# Edit by edit on a minibinder for AMP nucleosidase

The target is AMP nucleosidase from an Ignavibacteria bacterium, an enzyme that splits AMP into adenine and ribose 5-phosphate. The site poses a mixed chemical problem. One target helix offers F172, a large greasy ring, alongside Y169, S168 and C173, and runs into a tail ending in E175 and K176. Around it lie loops rich in lysine (K126, K127, K154) and a strand carrying F158. A binder has to cover the nonpolar parts while satisfying the charged and polar groups close by.

Target sequence: MNKIITIFGSSFPKPGKDEYEFACNLGKKLGKSGFDICNGGFYGTMEASAKGAAEAGISTIGVTIDSFGLKANKFIQTEIKCKNLFERISKLIELGDGYIILKGGTGTLLEFSAVWELANKKMIKKKPLVAYKDYWNDLVKLIDQRMILEKRDKGIVFLSDNIEEIVSYLKFCLEK

The starting design is a 63-residue minibinder that meets this surface mainly with its second and third helices.

Starting design: MDEKELLERVDRLLKAVLKENPGDPSVDDILIAVGRAFNKENPDNFELMRLAHKGLQARIKKR

The predicted pose of the binder on its target:
Amino acid sequence: MNKIITIFGSSFPKPGKDEYEFACNLGKKLGKSGFDICNGGFYGTMEASAKGAAEAGISTIGVTIDSFGLKANKFIQTEIKCKNLFERISKLIELGDGYIILKGGTGTLLEFSAVWELANKKMIKKKPLVAYKDYWNDLVKLIDQRMILEKRDKGIVFLSDNIEEIVSYLKFCLEK
Amino acid sequence: MDEKELLERVDRLLKAVLKENPGDPSVDDILIAVGRAFNKENPDNFELMRLAHKGLQARIKKR
């Protein structure tokens, strides 16, 4: 069974724009590297990464929420429907063997925070956490300073905005 | 573990992987094998994994 990378990110970006194309290229590179992908199944970076994965011939699991009244994007091969927001987040985290946090708003931040806290508390194990460097760098540094003060684990988040480096790190951390 | 100790361990693991794979292993083969060995020694320590990955990448580029 292929390792699954859960990708969190904004539903805002459109095809042809930088964020969309980055997510698409990321999904394609992950697929070519033998990873499957999991995401929220809707639009923006979720659609983009699923599109790239499909171009690489691998499956994408979409974890959707029925109450939104939205259809999964056409690139989702397997859909898991959830009742509410926290069930959806929990399932997205459970399915992932590793995580990539792209740019986004409060929804993406909630997901990022949930994964990060679970990793810090050792409630998920051997699951690397990557965040898009240019966007998340200052937040990660701020929180790591606080973790040092509290004598908790720092340096959990791998900051990168280079697709080759991200995939290299995931290969390094994840057993095949 | 300080940075010097970490990098010496990365060097040791890389040399072991290359010795076991004399047929010029790919970058991917090296990443997977060294990562597996390091992860076994240091489970659930992502600060060390990040630093080890950086150190390994630098050594691979020098080859």

Helix 2 of the binder places D28 against the target's K171, and L31 and V34 near F172. On helix 3, F46 covers K126, K127 and P128, E47 pairs with K154, and M49, A52, H53 and L56 gather around F172. Both the structures and the binding changes come from computation; nothing here was measured. Each mutant is compared with the current lead, which at first is the starting design.

## N39R

The first mutant, N39R, is expected to be a stronger binder than the starting design, and it became the current lead. N39, on helix 2, had no steady contact with the target. In its place, the side chain of R39 hydrogen-bonds to the backbone of F172, C173 and E175 and rests against C173. The gain came even though D44 lost its contacts with K125 and K126. Arginine's length and its capacity for several hydrogen bonds probably explain the improvement.

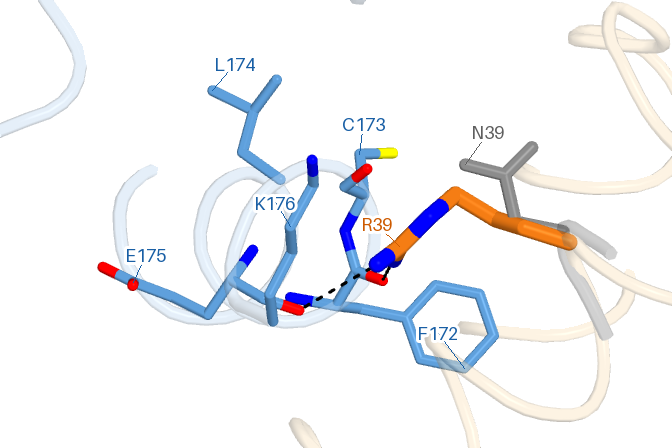
Close-up of N39R, with the old side chain in gray, the new one in orange and target residues F172, C173, L174, E175 and K176 in blue. Only one of the repeated predictions is pictured each time, with dashes for its possible hydrogen bonds; the text goes by what most predictions agree on, which may be fewer bonds.

## M49V

M49V is predicted to diminish binding, so M49 stayed. This helix 3 residue lies against the target's F172 and C173. V49 still touches F172 but no longer reaches C173, and neighboring F46 loses C173 too. Valine is shorter than methionine, and probably covers less of this nonpolar patch.

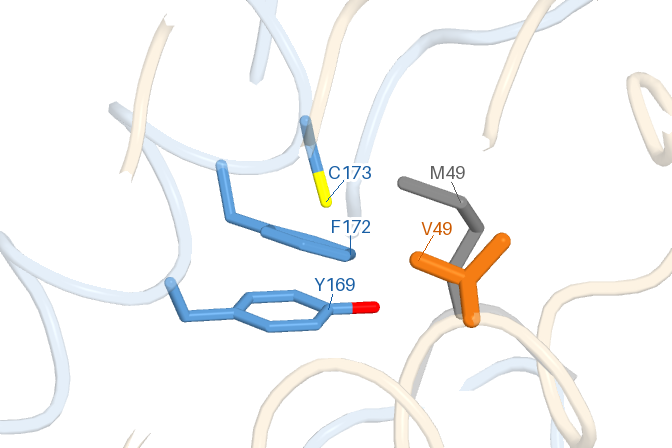
Close-up of M49V beside target residues Y169, F172 and C173.

## F46I/M49Q

Predicted binding is weaker for the double mutant F46I/M49Q, and neither edit was kept. I46 holds the contacts with K126, K127, P128 and I156 on the target but loses C173. Q49 makes only marginal contact with Y169, F172 and C173, where M49 had sat firmly against the last two. A polar side chain is likely a poor match for that nonpolar surface, though the pair can't show how much each edit cost.

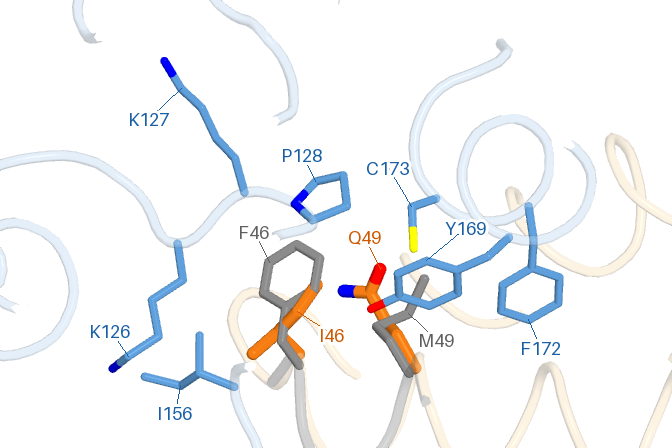
Close-up of F46I/M49Q with target residues K126, K127, P128, I156, Y169, F172 and C173.

## H53L

H53L is expected to reduce affinity by a large margin, and H53 was retained. In the current lead, H53 on helix 3 touches the target's F158, S168, Y169 and F172, and its side chain hydrogen-bonds to S168 and to the backbone of Y169. L53 keeps only the contacts with Y169 and F172. Leucine has neither an aromatic ring nor any hydrogen-bonding group, and losing one or both is the probable reason.

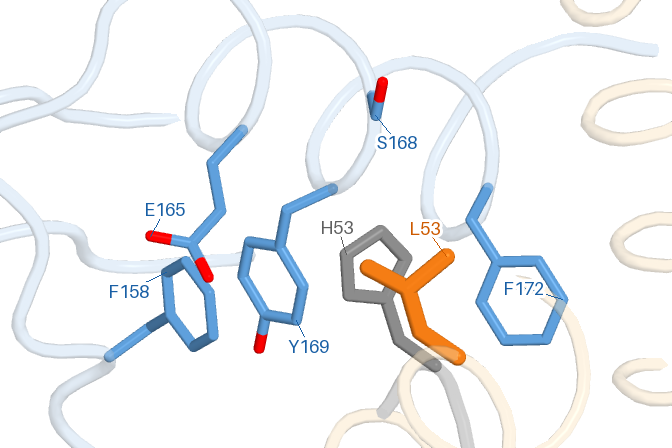
Close-up of H53L with target residues F158, E165, S168, Y169 and F172.

## R39I/M49Y

With R39I and M49Y together, the mutant is expected to be a far weaker binder. The current lead kept R39 and M49. I39 still touches C173 but can't make the hydrogen bonds that R39 made to the backbone of F172, C173 and E175. Y49 also keeps C173 while losing F172. A new salt bridge from the binder's R36 to E175 did not make up the difference. The lost hydrogen bonds are a plausible cause, but the two edits were not separated.

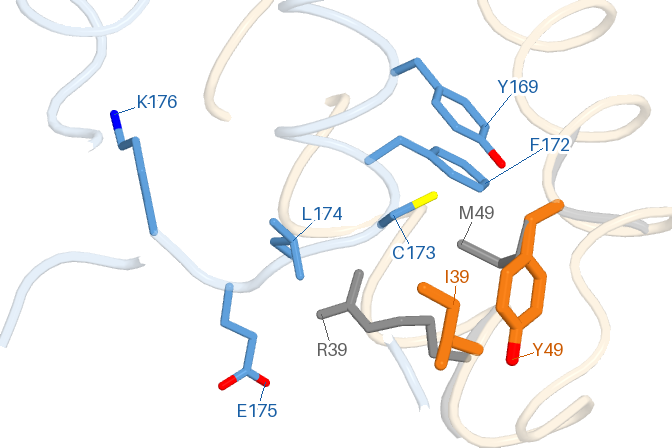
Close-up of R39I/M49Y with target residues Y169, F172, C173, L174, E175 and K176.

## R36E

R36E is predicted to leave binding about the same, and R36 remained in the lead. The arginine, on helix 2, had hydrogen-bonded through its side chain to the backbone of K176 and lain against that residue. E36 has only faint contact with F172 and K176, while I32 of the binder picks up a contact with K176. That new contact may offset part of the loss, but the contacts don't settle why the prediction held level.

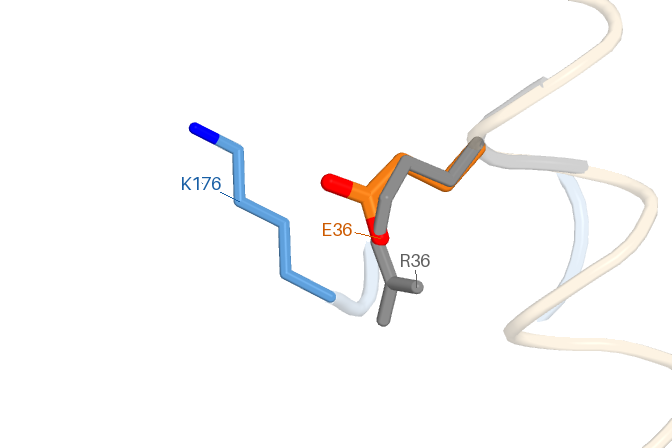
Close-up of R36E beside target residue K176.

## L31I

L31I is predicted to boost binding, and it joined N39R in the current lead. L31, on helix 2, had been touching S168 on the target. I31 instead sits against K171 and F172, and F38 of the binder also gains contact with F172. The two side chains are equally greasy and differ only in where they branch, so the likely benefit is a better fit against the F172 ring.

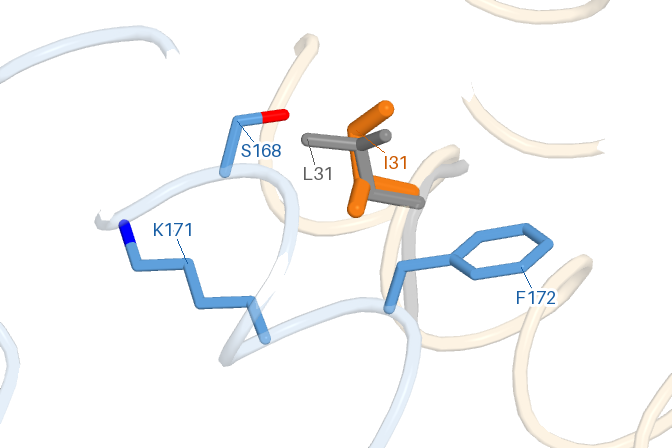
Close-up of L31I with target residues S168, K171 and F172.

## E47D/M49E

For E47D/M49E, predicted binding is much weaker, and both original residues stayed. D47 preserves the salt bridge to the target's K154 but, being shorter, loses its contacts with K154 and G155 beyond that pairing. E49 gains a salt bridge with K126 and still touches F172 and C173. Nearby, F46 gives up P128 and C173. Placing a negative charge against a nonpolar patch probably costs more than the new salt bridge returns, though the aspartate may share the blame.

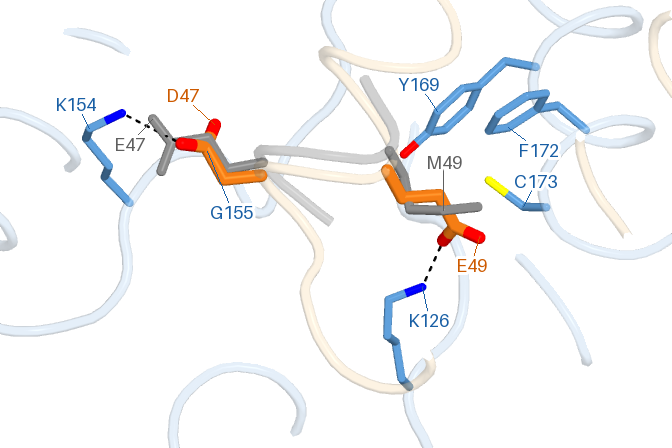
Close-up of E47D/M49E with target residues K126, K154, G155, Y169, F172 and C173.

## K54R

K54R is expected to bind about as well as the current lead, which kept its lysine. Neither K54 nor R54, on helix 3, has a steady contact with the target here. Both side chains are long and positively charged, so the swap changes little that the target could sense.

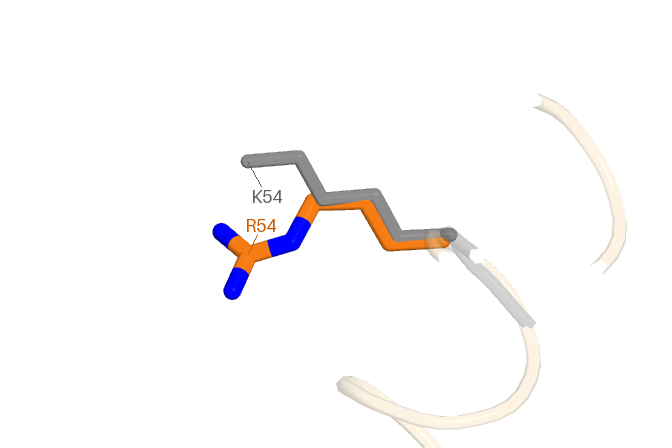
Close-up of K54R, where no target residue is near enough to be drawn.

## F46L

F46L left predicted binding essentially unchanged, and F46 was kept. The phenylalanine, near the start of helix 3, covers K126, K127, P128, I156 and C173 on the target. L46 holds K126, K127 and I156 but lets go of P128 and C173. Leucine is still a sizable nonpolar side chain, which may be enough at this spot.

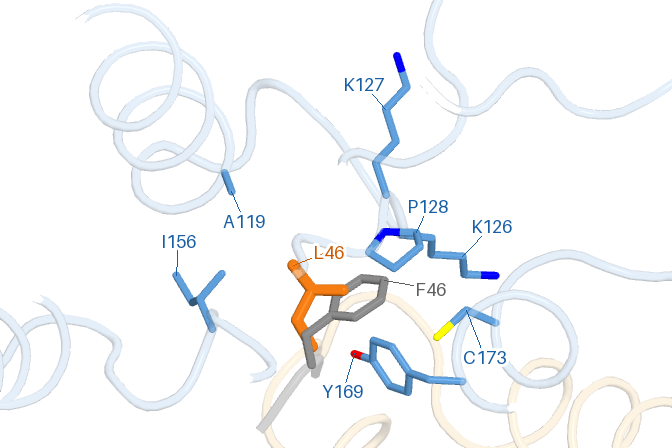
Close-up of F46L with target residues A119, K126, K127, P128, I156, Y169 and C173.

## G35V

G35V is predicted to weaken binding severely, and the glycine stayed. G35 lies on helix 2, just grazing the target's F172. The model could not place V35 reliably, so its contacts can't be described. Glycine has no side chain, and one plausible reading is that there is little room here for added bulk.

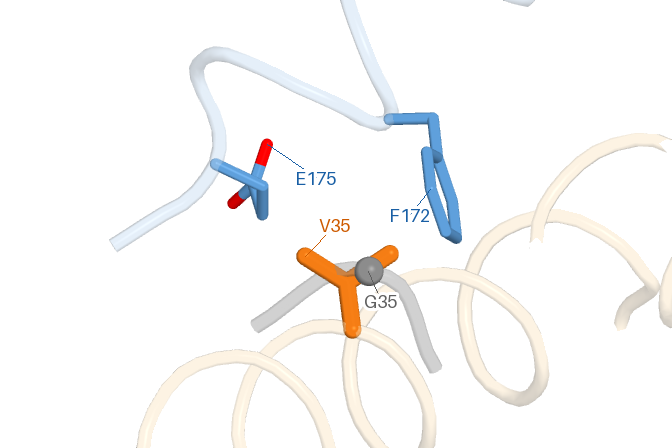
Close-up of G35V beside target residues F172 and E175.

## R9V/H53F

The double mutant R9V/H53F is expected to be a stronger binder, and both edits were carried into the current lead. Position 9, on helix 1, has no steady contact with the target before or after. F53 gives up the hydrogen bonds H53 made to S168 and the backbone of Y169, but lies against F158, S168, Y169 and F172. K54 also gains a salt bridge with the target's E165 and contact with F158. A nonpolar ring among the target's aromatic residues is the likelier source of the gain, although R9V was never tested alone.

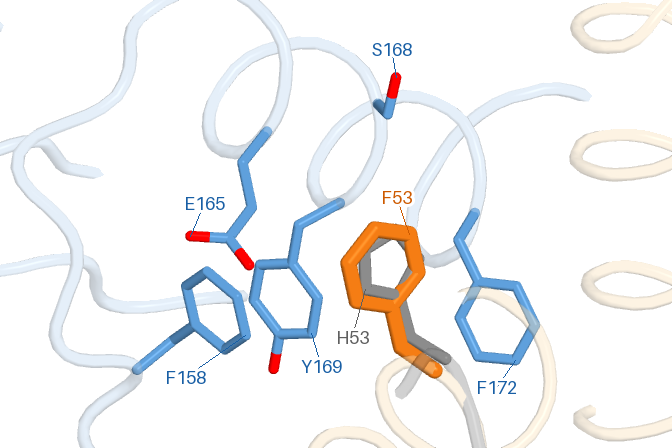
Close-up of H53F with target residues F158, E165, S168, Y169 and F172.

## L56E

L56E is expected to reduce affinity sharply, so L56 remained. This helix 3 residue rests on the target's F172, and E56 still does. Meanwhile, Q57 of the binder loses its hydrogen bond and its packing with E165. The contact at position 56 survives on paper, but a charged side chain is a poor partner for a greasy ring, which probably accounts for the drop.

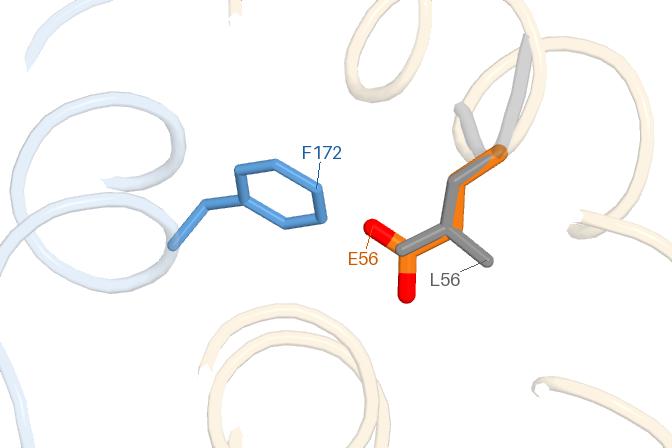
Close-up of L56E beside target residue F172.

## F53L

Against the current lead, F53L is predicted to be a far weaker binder, and F53 was kept. L53 retains Y169 and F172 but loses F158 and S168, and Q57 again loses its contacts with E165. Leucine is nonpolar, like phenylalanine, so greasiness alone seems insufficient. The missing aromatic ring is the probable cause.

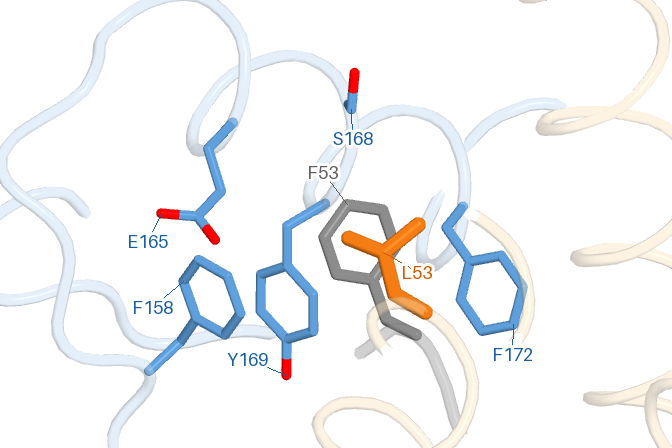
Close-up of F53L with target residues F158, E165, S168, Y169 and F172.

## I31V

I31V is predicted to make no real difference, and I31 stayed in the lead. V31 keeps the contacts with the target's K171 and F172 and loses only the one with S168. Valine is one carbon smaller but branches at the same point, so it can probably fill nearly the same space.

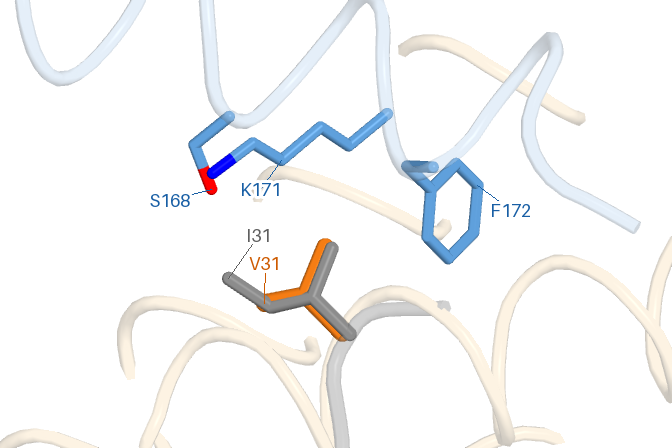
Close-up of I31V with target residues S168, K171 and F172.

## R50Y/F53H

R50Y/F53H is expected to diminish binding greatly, and neither edit was adopted. On helix 3, the side chain of R50 hydrogen-bonds to the backbone of the target's G155 and lies against G155 and F158. Y50 keeps only F158. H53 regains the hydrogen bonds to S168 and the backbone of Y169 but loses F158. Losing the arginine's reach to G155 may matter as much as losing the F53 ring; the pair doesn't tell them apart.

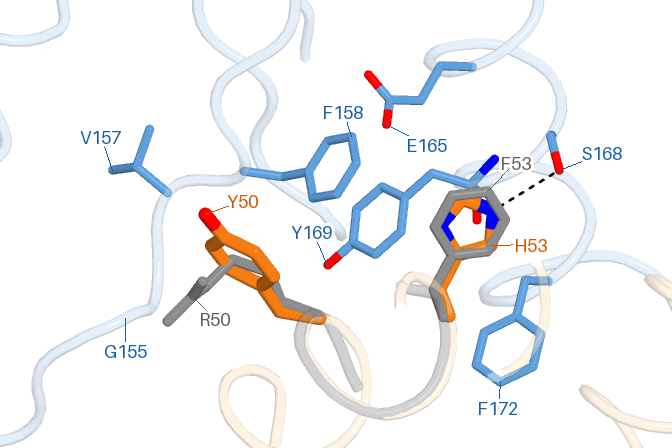
Close-up of R50Y/F53H with target residues G155, V157, F158, E165, S168, Y169 and F172.

## G35W/F46I

Predicted binding is far weaker for G35W/F46I, and the lead kept G35 and F46. Neither new side chain could be placed reliably, so there are no contacts to interpret. Tryptophan is the bulkiest side chain of all, and crowding near F172 is a reasonable suspicion, but F46I may have contributed.

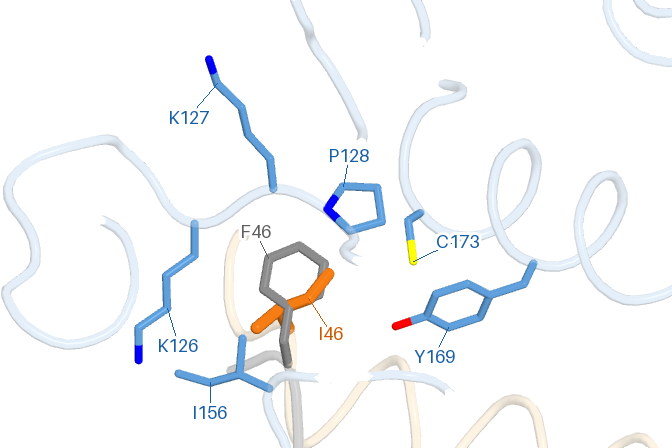
Close-up of F46I from this double mutant, with target residues K126, K127, P128, I156, Y169 and C173.

## F46L, with F53 in place

F46L was tested again, now alongside I31 and F53, and is predicted to bind about as well as the current lead. F46 was retained. As before, L46 keeps K126, K127 and I156 and loses P128 and C173. This time R50 gains contact with Y169 while F38 loses F172. Leucine's nonpolar bulk again appears adequate.

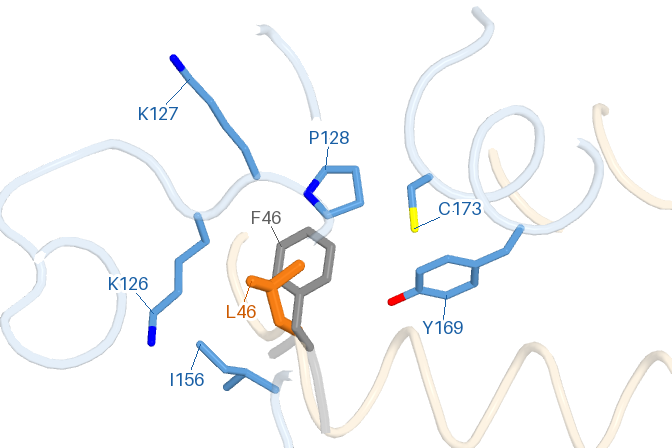
Close-up of F46L in the later lead, with target residues K126, K127, P128, I156, Y169 and C173.

## The final design

The overall best is the lead set by R9V/H53F. It carries four edits relative to the starting design, R9V, L31I, N39R and H53F, and is predicted to bind far more strongly.

Final design: MDEKELLEVVDRLLKAVLKENPGDPSVDDIIIAVGRAFRKENPDNFELMRLAFKGLQARIKKR

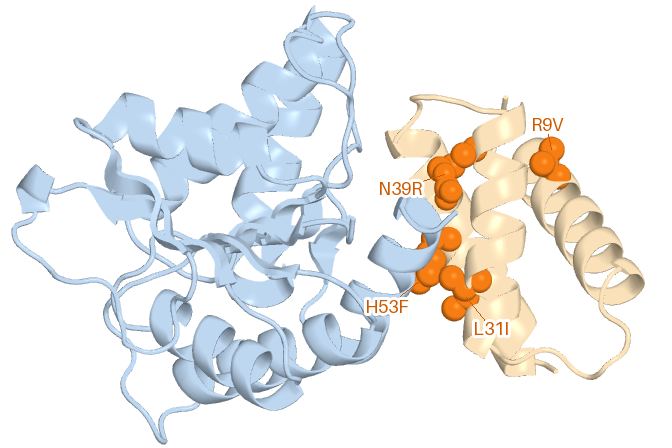
The whole final complex, with the target in pale blue, the binder in pale orange and the side chains that differ from the start as orange spheres.

## What this target wants from a binder

The predictions favor a nonpolar core built around the target's F172, with polar and charged contacts at its edges. Position 53 matters most clearly. It wants an aromatic side chain that can lie among F158, Y169 and F172; leucine was predicted to be much worse in place of either histidine or phenylalanine. Phenylalanine looks better than histidine, with the caveat that each comparison included a second edit.

Position 49 favors methionine. Valine alone was predicted to be weaker, and glutamine, tyrosine and glutamate all appeared in weaker double mutants. Position 56 should stay nonpolar, since glutamate there was costly. Position 31 suits a side chain that branches close to the backbone, with isoleucine and valine about equal. Position 46 accepts phenylalanine or leucine, while isoleucine was tried only in company and remains unresolved.

At the edges, position 39 rewards an arginine that can hydrogen-bond to the backbone where the target's helix gives way to its tail. R50 plays a similar part at G155, and E47 pairs with K154, though neither was tested alone. Position 36 seems tolerant, even to a reversal of charge.

The things to avoid are a negative charge facing F172, and probably bulk at G35, where valine alone was predicted to do serious harm. A new salt bridge or hydrogen bond is no guarantee of a gain if it comes at the expense of the nonpolar contacts around F172.